# A nanobody against the UPF0435 protein EBB45_07845

The target is the UPF0435 protein EBB45_07845 from Bacillaceae.

Target sequence: MDLSKPSQENVVYIIEQMKEKLRMVNVDAMRSEHFTEEHYEDLLYLYEMVMKRDTFSPSEMQAIVTELGAFRK

Starting nanobody, numbered sequentially along the chain: QVQLQESGGGLVQPGGSLRLSCAASGRSLSRAIMGWFRQAPGKGREFVASISSRDGSTDYTDSVKGRFTISRDNAKNTMYLQMNNLKPEDTATYYCARGMVRGLARSVEWYDHWGQGTQVTVSS

Folding the sequences together gives this model.
Amino acid sequence: MDLSKPSQENVVYIIEQMKEKLRMVNVDAMRSEHFTEEHYEDLLYLYEMVMKRDTFSPSEMQAIVTELGAFRK
Amino acid sequence: QVQLQESGGGLVQPGGSLRLSCAASGRSLSRAIMGWFRQAPGKGREFVASISSRDGSTDYTDSVKGRFTISRDNAKNTMYLQMNNLKPEDTATYYCARGMVRGLARSVEWYDHWGQGTQVTVSS
């Protein structure tokens, strides 16, 4: 998947990969239909930071989800 | 591709002031969290201050509140740390850094771009 260019397909991919990584399958805040290409580069940066890690504390997970909430339309 | 470069450090007497700058090159992220950290010899990097690029909100560690002010000039893509009433315990190498998660702005591990550091020494 080439993530270098903004697209709605890439937004969906990014959100779904983060859901899997954070093990948050049923979190309404991470439904991909609520996200757009607006601020794509910031979203990609967040994605890259999340994907570098293998584990997350509960407080880290909450902070990431809260930050993702700020990207929703 | 982002490079961060600190400047403005130096030797100052207790009670004095310094203004640090962090110039960023490369593309600006409109939602980035920018932070200042400091490291005294033999210690880890500790949080000093942060500012959100999104809304300008700031955070400070308790020991610098009322003395230090973080700010940003978006036209110059530069962040500043105004340090007033400096004390010997403020002596450290100061680093600027860029992260993305506001709720983790105090955590060194959640910043992935770092400057090379600028030395601040507060001594008689």

However plausible, the structures and binding effects described here are computed, not measured.

## CDR1, CDR2 and the centre of the interface

Round 1 tries R31K/R54L/Y111V, and the bottom line is poorer predicted binding. In the binder's CDR1, Lys31 preserves most contacts of Arg31 but loses its backbone hydrogen bond to target Asp42. In CDR2, Leu54 gives up the contact with target Ala70, while position 111 in CDR3 still only grazes target Met49. The lost bond may matter, but the three mutations cannot be separated. The starting design remains the incumbent, the best so far and the basis for the next round.

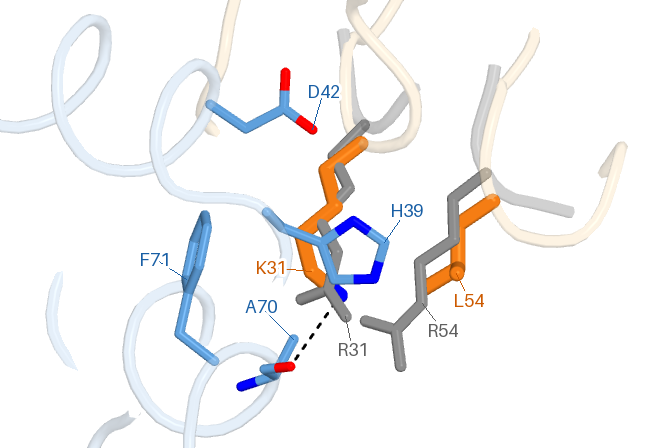
R31K and R54L, with old side chains in gray, new ones in orange, and target His39, Asp42, Ala70 and Phe71 in blue. The close-ups each come from a single predicted structure, whose polar contacts are dashed; the description keeps to bonds found in a majority of the models.

In round 2, M100Q appears from the calculations to compromise binding and is dropped. The binder's Met100, in CDR3, lies against target Asp42, Tyr45, Leu46, Met49 and Phe71. Glutamine no longer reaches Met49 or Phe71, and some CDR1 contacts lapse, although new polar ones form elsewhere. An amide probably suits this largely nonpolar patch less well than a thioether does.

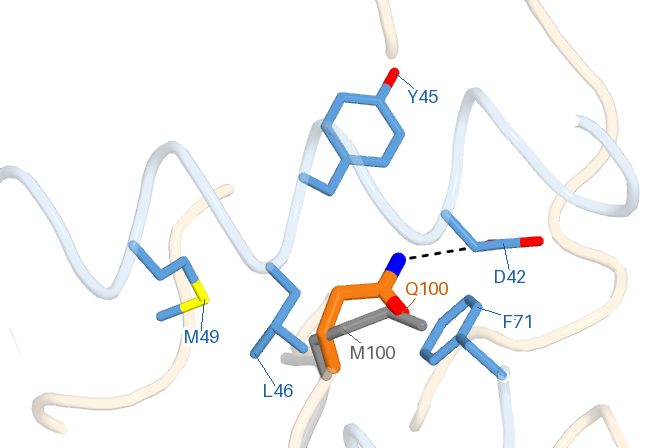
M100Q beside target Asp42, Tyr45, Leu46, Met49 and Phe71.

Following L29H/G99K/D112M in round 3, the target is expected to be bound far worse than by the incumbent, which stays. Beforehand, binder Leu29 rests on target Glu41, Asp42 and Tyr45, Gly99 skims target Tyr45 and Met49, and Asp112 pairs with target Lys52. The variant cannot be placed reliably on the target, so contacts cannot show which mutation is responsible.

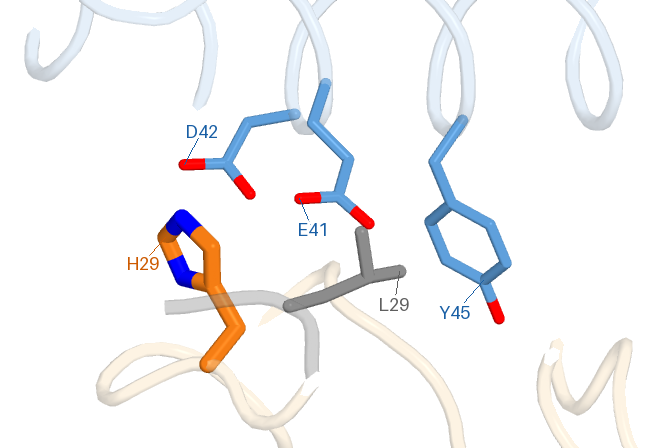
L29H beside target Glu41, Asp42 and Tyr45.

For the R54F variant of round 4, predicted affinity stays about level with the incumbent's. Phenylalanine meets target Ala70 as arginine does, and binder Arg102 adds a contact with target Glu67. This CDR2 position seems not to need a positive charge, but the ring offers no clear gain, so Arg54 is retained.

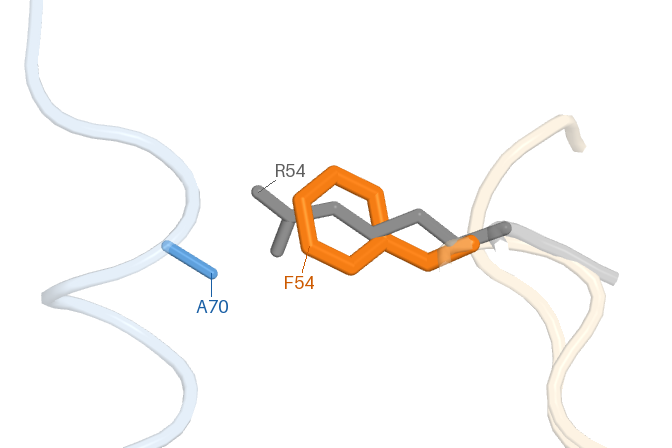
R54F beside target Ala70.

Variant M100F, in round 5, has lower predicted affinity than the incumbent and is set aside. The ring keeps all of methionine's partners and adds target Glu67, but binder Ser30 loses its hydrogen bond to target His39. A rigid, bulky group may fit this site only at some cost to the neighbouring loop.

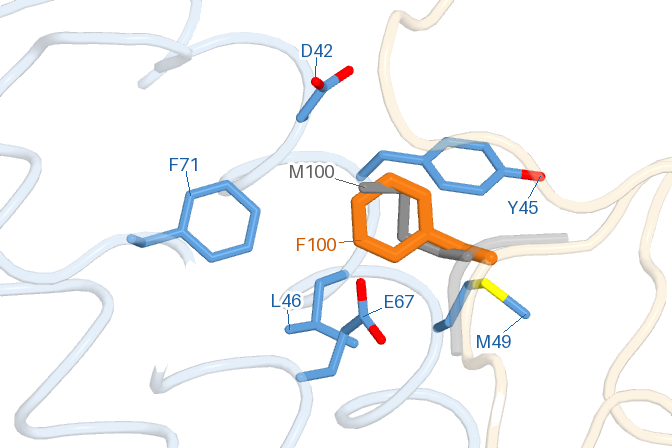
M100F among target Asp42, Tyr45, Leu46, Met49, Glu67 and Phe71.

## Along the target helix bearing Tyr45

Round 6 tries D112M alone, and the result is improved predicted binding. The binder's Asp112, late in CDR3, touches target Tyr45 and forms a salt bridge with Lys52. Methionine gives up that bridge and lies along target Tyr45, Glu48, Met49 and Lys52, while binder Arg31 gains a hydrogen bond to target His39. Exposed ion pairs compete with water, so covering this stretch with a nonpolar chain is plausibly worth more. The variant becomes the incumbent.

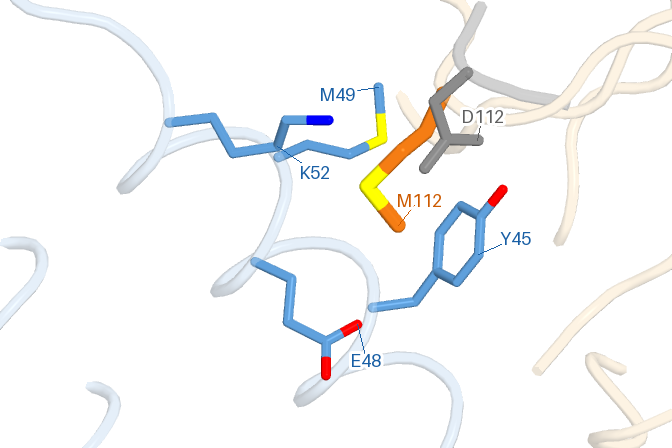
D112M beside target Tyr45, Glu48, Met49 and Lys52.

In round 7, M100Q on this new background appears to weaken modelled binding. Met100 now contacts target Asp42, Tyr45 and Leu46, and glutamine keeps these partners while adding a hydrogen bond to Asp42. Binder Arg98 gains contacts too, but Arg102 loses its backbone bond to target Glu67. The new bond may not repay the cost of stripping water from an amide. Met100 stays.

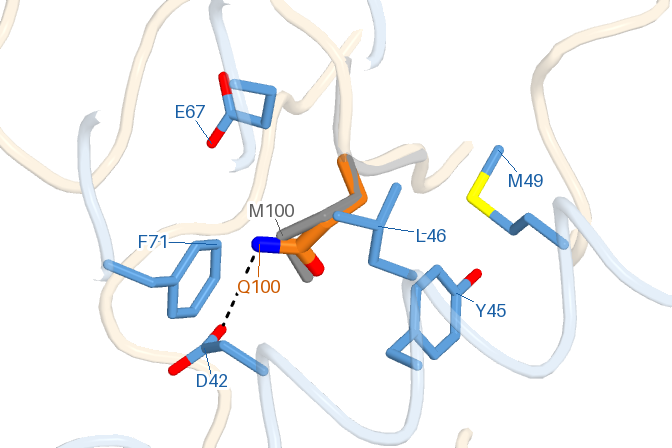
M100Q among target Asp42, Tyr45, Leu46, Met49, Glu67 and Phe71.

Following L29K in round 8, the target is predicted to be held far more weakly than by the incumbent. Lysine forms a salt bridge from CDR1 to target Glu41 but abandons leucine's contact with Tyr45, and the bond between binder Arg31 and target His39 disappears. Despite its acidic neighbours, this position seems to need a nonpolar group against the tyrosine ring. Leu29 is kept.

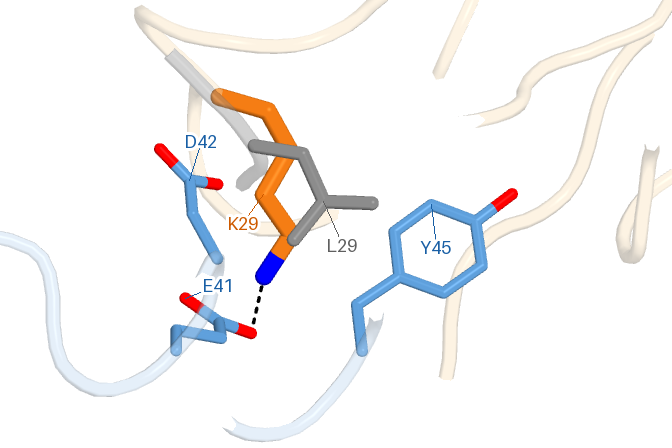
L29K beside target Glu41, Asp42 and Tyr45.

For the M112L variant of round 9, computed affinity is about unchanged. Leucine covers target Tyr45, Met49 and Lys52 but misses Glu48, and binder Arg98 settles against Tyr45. This suggests that nonpolar bulk at position 112 matters more than methionine's particular shape. The incumbent keeps Met112.

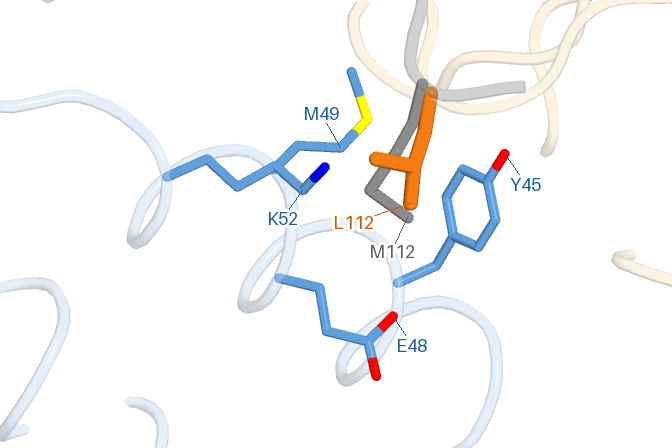
M112L beside target Tyr45, Glu48, Met49 and Lys52.

Variant M100F, tried in round 10 with Met112 present, has far lower predicted affinity than the incumbent and is discarded. The ring adds target Phe71 to methionine's partners, but binder Ser30 and Arg31 both lose their hydrogen bonds to target His39. As in round 5, extra bulk at the centre appears to unsettle CDR1.

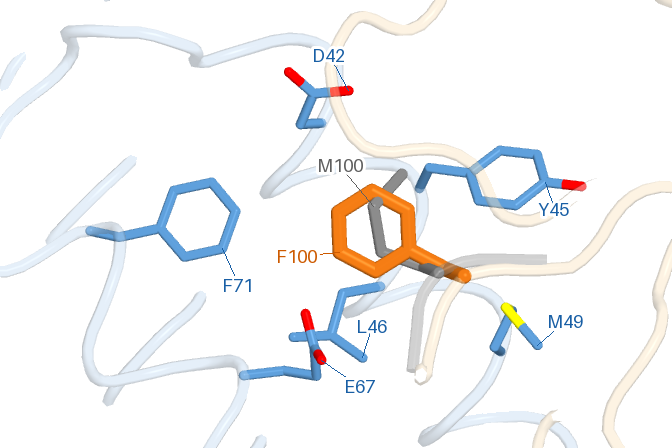
M100F with target Asp42, Tyr45, Leu46, Met49, Glu67 and Phe71.

Round 11 combines A32Q/M100Q/V101I, and the bottom line is poorer predicted binding. Binder position 32 remains at the fringe of target Asp42. Gln100 bonds to the backbone of that aspartate and touches target Tyr45, Leu46 and Met49, while Ile101 extends valine's contact with target Ala63 to Leu46 and Glu67. Earlier rounds make Gln100 the likeliest liability, though the other effects are not isolated. The incumbent stands.

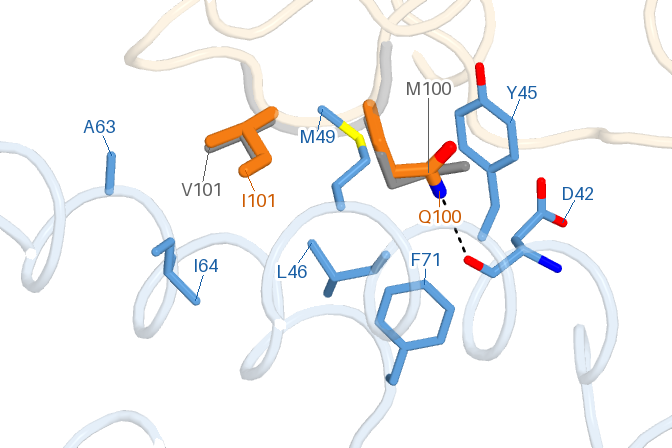
M100Q and V101I with target residues including Asp42, Tyr45, Leu46, Met49 and Ala63.

## CDR1 near target Asp42 and CDR3 near target Ala63

In round 12, S30T appears to be neutral for predicted binding. Threonine reproduces serine's hydrogen bonds from CDR1 to target His39 and Asp42, including the backbone bond. Both residues carry a hydroxyl, and the extra methyl group seems to be tolerated without adding anything. Ser30 stays.

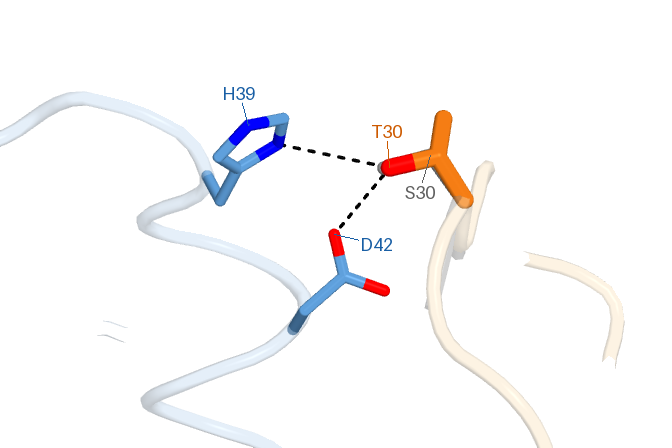
S30T beside target His39 and Asp42.

Following V101I/G103L/S107K in round 13, the target is expected to be bound better than by the incumbent. In CDR3, Ile101 reaches target Leu46 as well as Ala63, and Leu103 lies on target Ala63 and Thr66, where glycine only brushed Ala63. Lys107, like the serine before it, has no lasting partner. Binder Arg98 also gains contact with target Tyr45. Broader nonpolar coverage is a reasonable explanation, although no single mutation can take the credit. All three pass into the new incumbent.

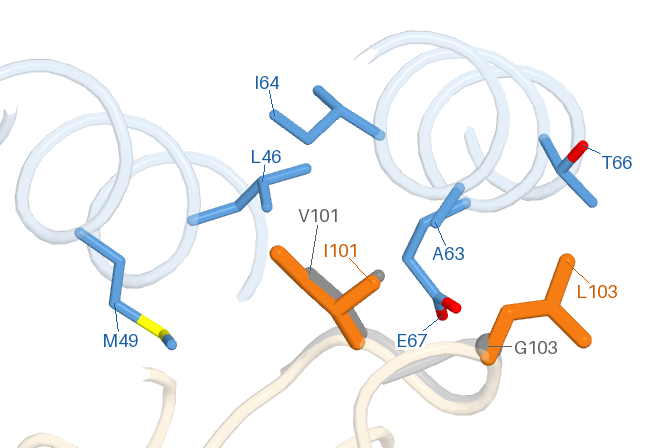
V101I and G103L with target residues including Leu46, Ala63 and Thr66.

For the A32Q/G99E/M100Q variant of round 14, predicted affinity falls relative to the incumbent. Binder Gln32 stays peripheral, Glu99 leans on target Met49, and Gln100 adds both a contact with Met49 and a hydrogen bond to target Asp42. Other contacts appear, but binder Arg31 loses its bond to target His39. Polar groups crowded against the nonpolar centre may cost more than they return. The mutations are not kept.

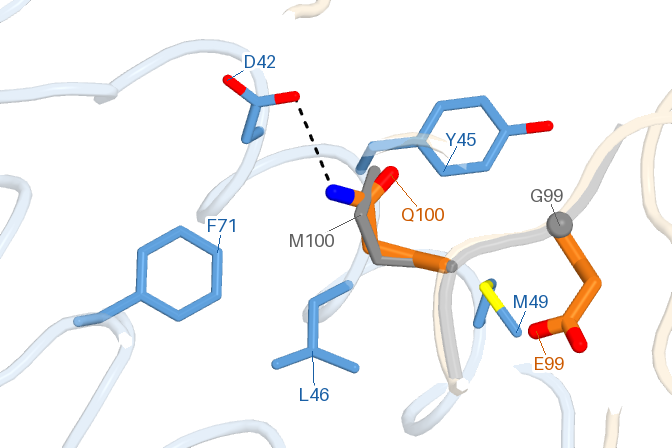
M100Q and G99E among target Asp42, Tyr45, Leu46, Met49 and Phe71.

Variant S30G/R31I/L103F, in round 15, has far lower computed affinity than the incumbent and is dropped. Binder positions 30 and 31 lose all their hydrogen bonds to target His39, Asp42 and Ala70, although Ile31 still touches Asp42 and Phe71. Binder Leu29 also comes away from its partners, and Phe103 scarcely meets target Ala63 and Thr66. The unravelling of CDR1 is a likely cause, though the change at 103 may contribute. New salt bridges elsewhere do not compensate.

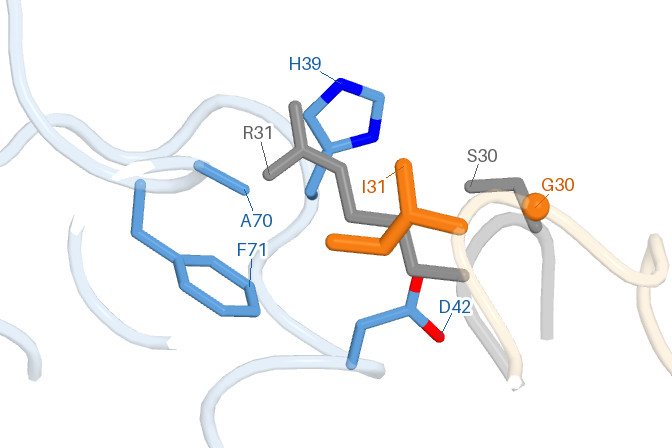
R31I and S30G beside target His39, Asp42, Ala70 and Phe71.

Round 16 tries G99Q/I101L/L104T, and the result is much poorer predicted binding. In the incumbent, Gly99 sits close to target Tyr45 and Met49, Ile101 spans target Leu46 and Ala63, and Leu104 rests on target Glu60 and Ala63. No dependable arrangement emerges for the variant, so crowding at 99 or lost nonpolar contact remains conjecture. The incumbent is unchanged.

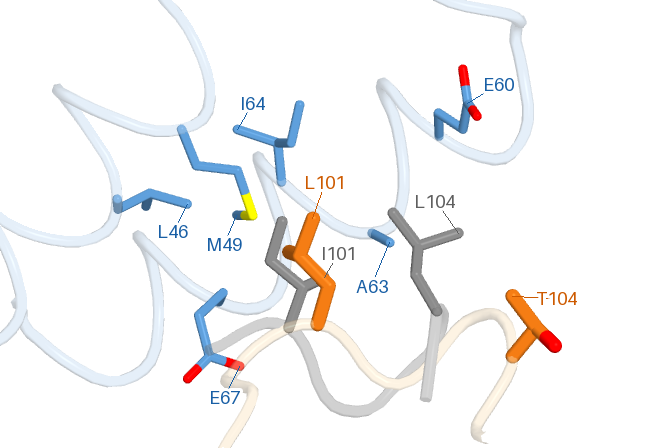
I101L and L104T with target residues including Leu46, Glu60 and Ala63.

In round 17, R27Y/G99W/M112T appears from the calculations to compromise binding severely and is rejected. The mutations remove the charge that pairs binder Arg27 with target Glu41, replace a glycine with the largest side chain, and put a short polar residue where Met112 covers the target's Tyr45 helix. Any of these could hurt, but the modelled complex is too uncertain to say which.

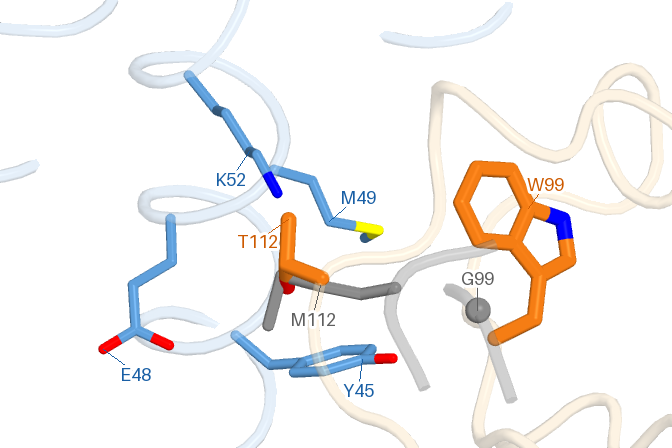
M112T and G99W beside target Tyr45, Glu48, Met49 and Lys52.

Following S30T/I101L/R102L in round 18, the target is predicted to be bound far worse than by the incumbent, which is retained. Binder Thr30 keeps serine's bonds, as in round 12, so suspicion falls on CDR3. Leu101 holds on to target Leu46 but leaves Ala63 for Met49, Ile64 and Glu67. Leu102 loses the backbone bond to target Glu67, along with a positive charge near that acid, and binder Arg31 releases its bond to target His39. The loop may sit differently, but the two leucines' effects cannot be told apart.

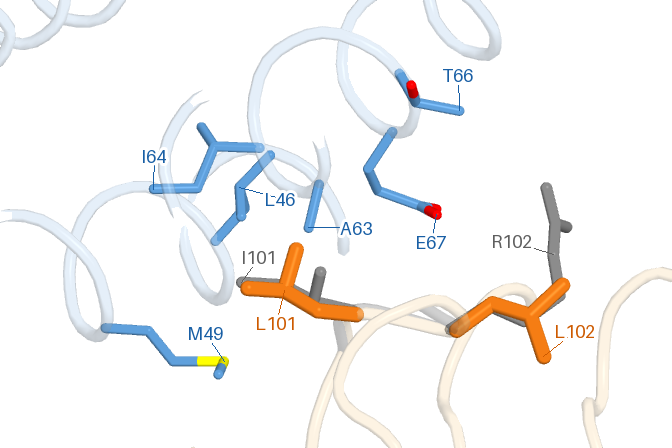
I101L and R102L among target Leu46, Met49, Ala63, Ile64, Thr66 and Glu67.

## The interface as a whole

The best design is that of round 13, which carries V101I/G103L/S107K/D112M. It is predicted to bind far better than the starting nanobody, with moderate confidence in the modelled interface.

Final sequence: QVQLQESGGGLVQPGGSLRLSCAASGRSLSRAIMGWFRQAPGKGREFVASISSRDGSTDYTDSVKGRFTISRDNAKNTMYLQMNNLKPEDTATYYCARGMIRLLARKVEWYMHWGQGTQVTVSS

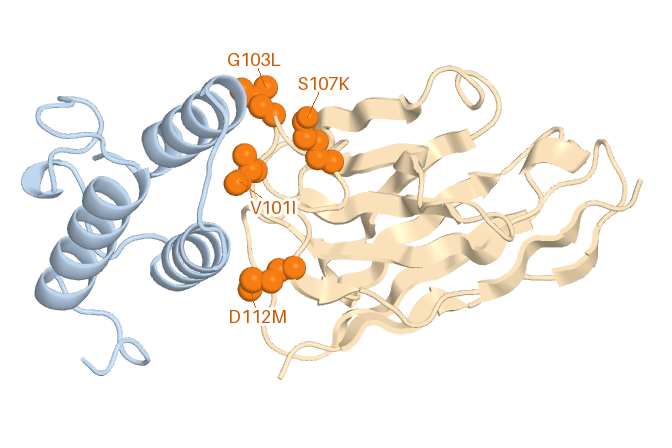
The final complex, with the target in pale blue, the binder in pale orange and side chains that differ from the start as orange spheres.

The predictions favor a binder that covers the target's two helices with aliphatic side chains. That means Leu29 against target Tyr45, a flexible Met100 over target Tyr45 and Leu46, and methionine or leucine at 112 beside target Met49. Ile101 and Leu103, favored as a set with Lys107, extend the coverage around target Ala63. Binder Trp110 spans target Met49, Arg53, Phe56, Glu60 and Ile64, although no round tests it.

Around this core, the predictions favor keeping the polar anchors: serine or threonine at 30 and arginine at 31 for target His39 and Asp42, and the backbone bond from Arg102 to target Glu67. Position 54 accepts phenylalanine as readily as arginine. The substitutions to avoid are glutamine or phenylalanine at 100 and lysine at 29, even where they add a new contact. Gly99 is safest left alone, since every variant that replaces it is predicted to bind worse, though always in the company of other mutations.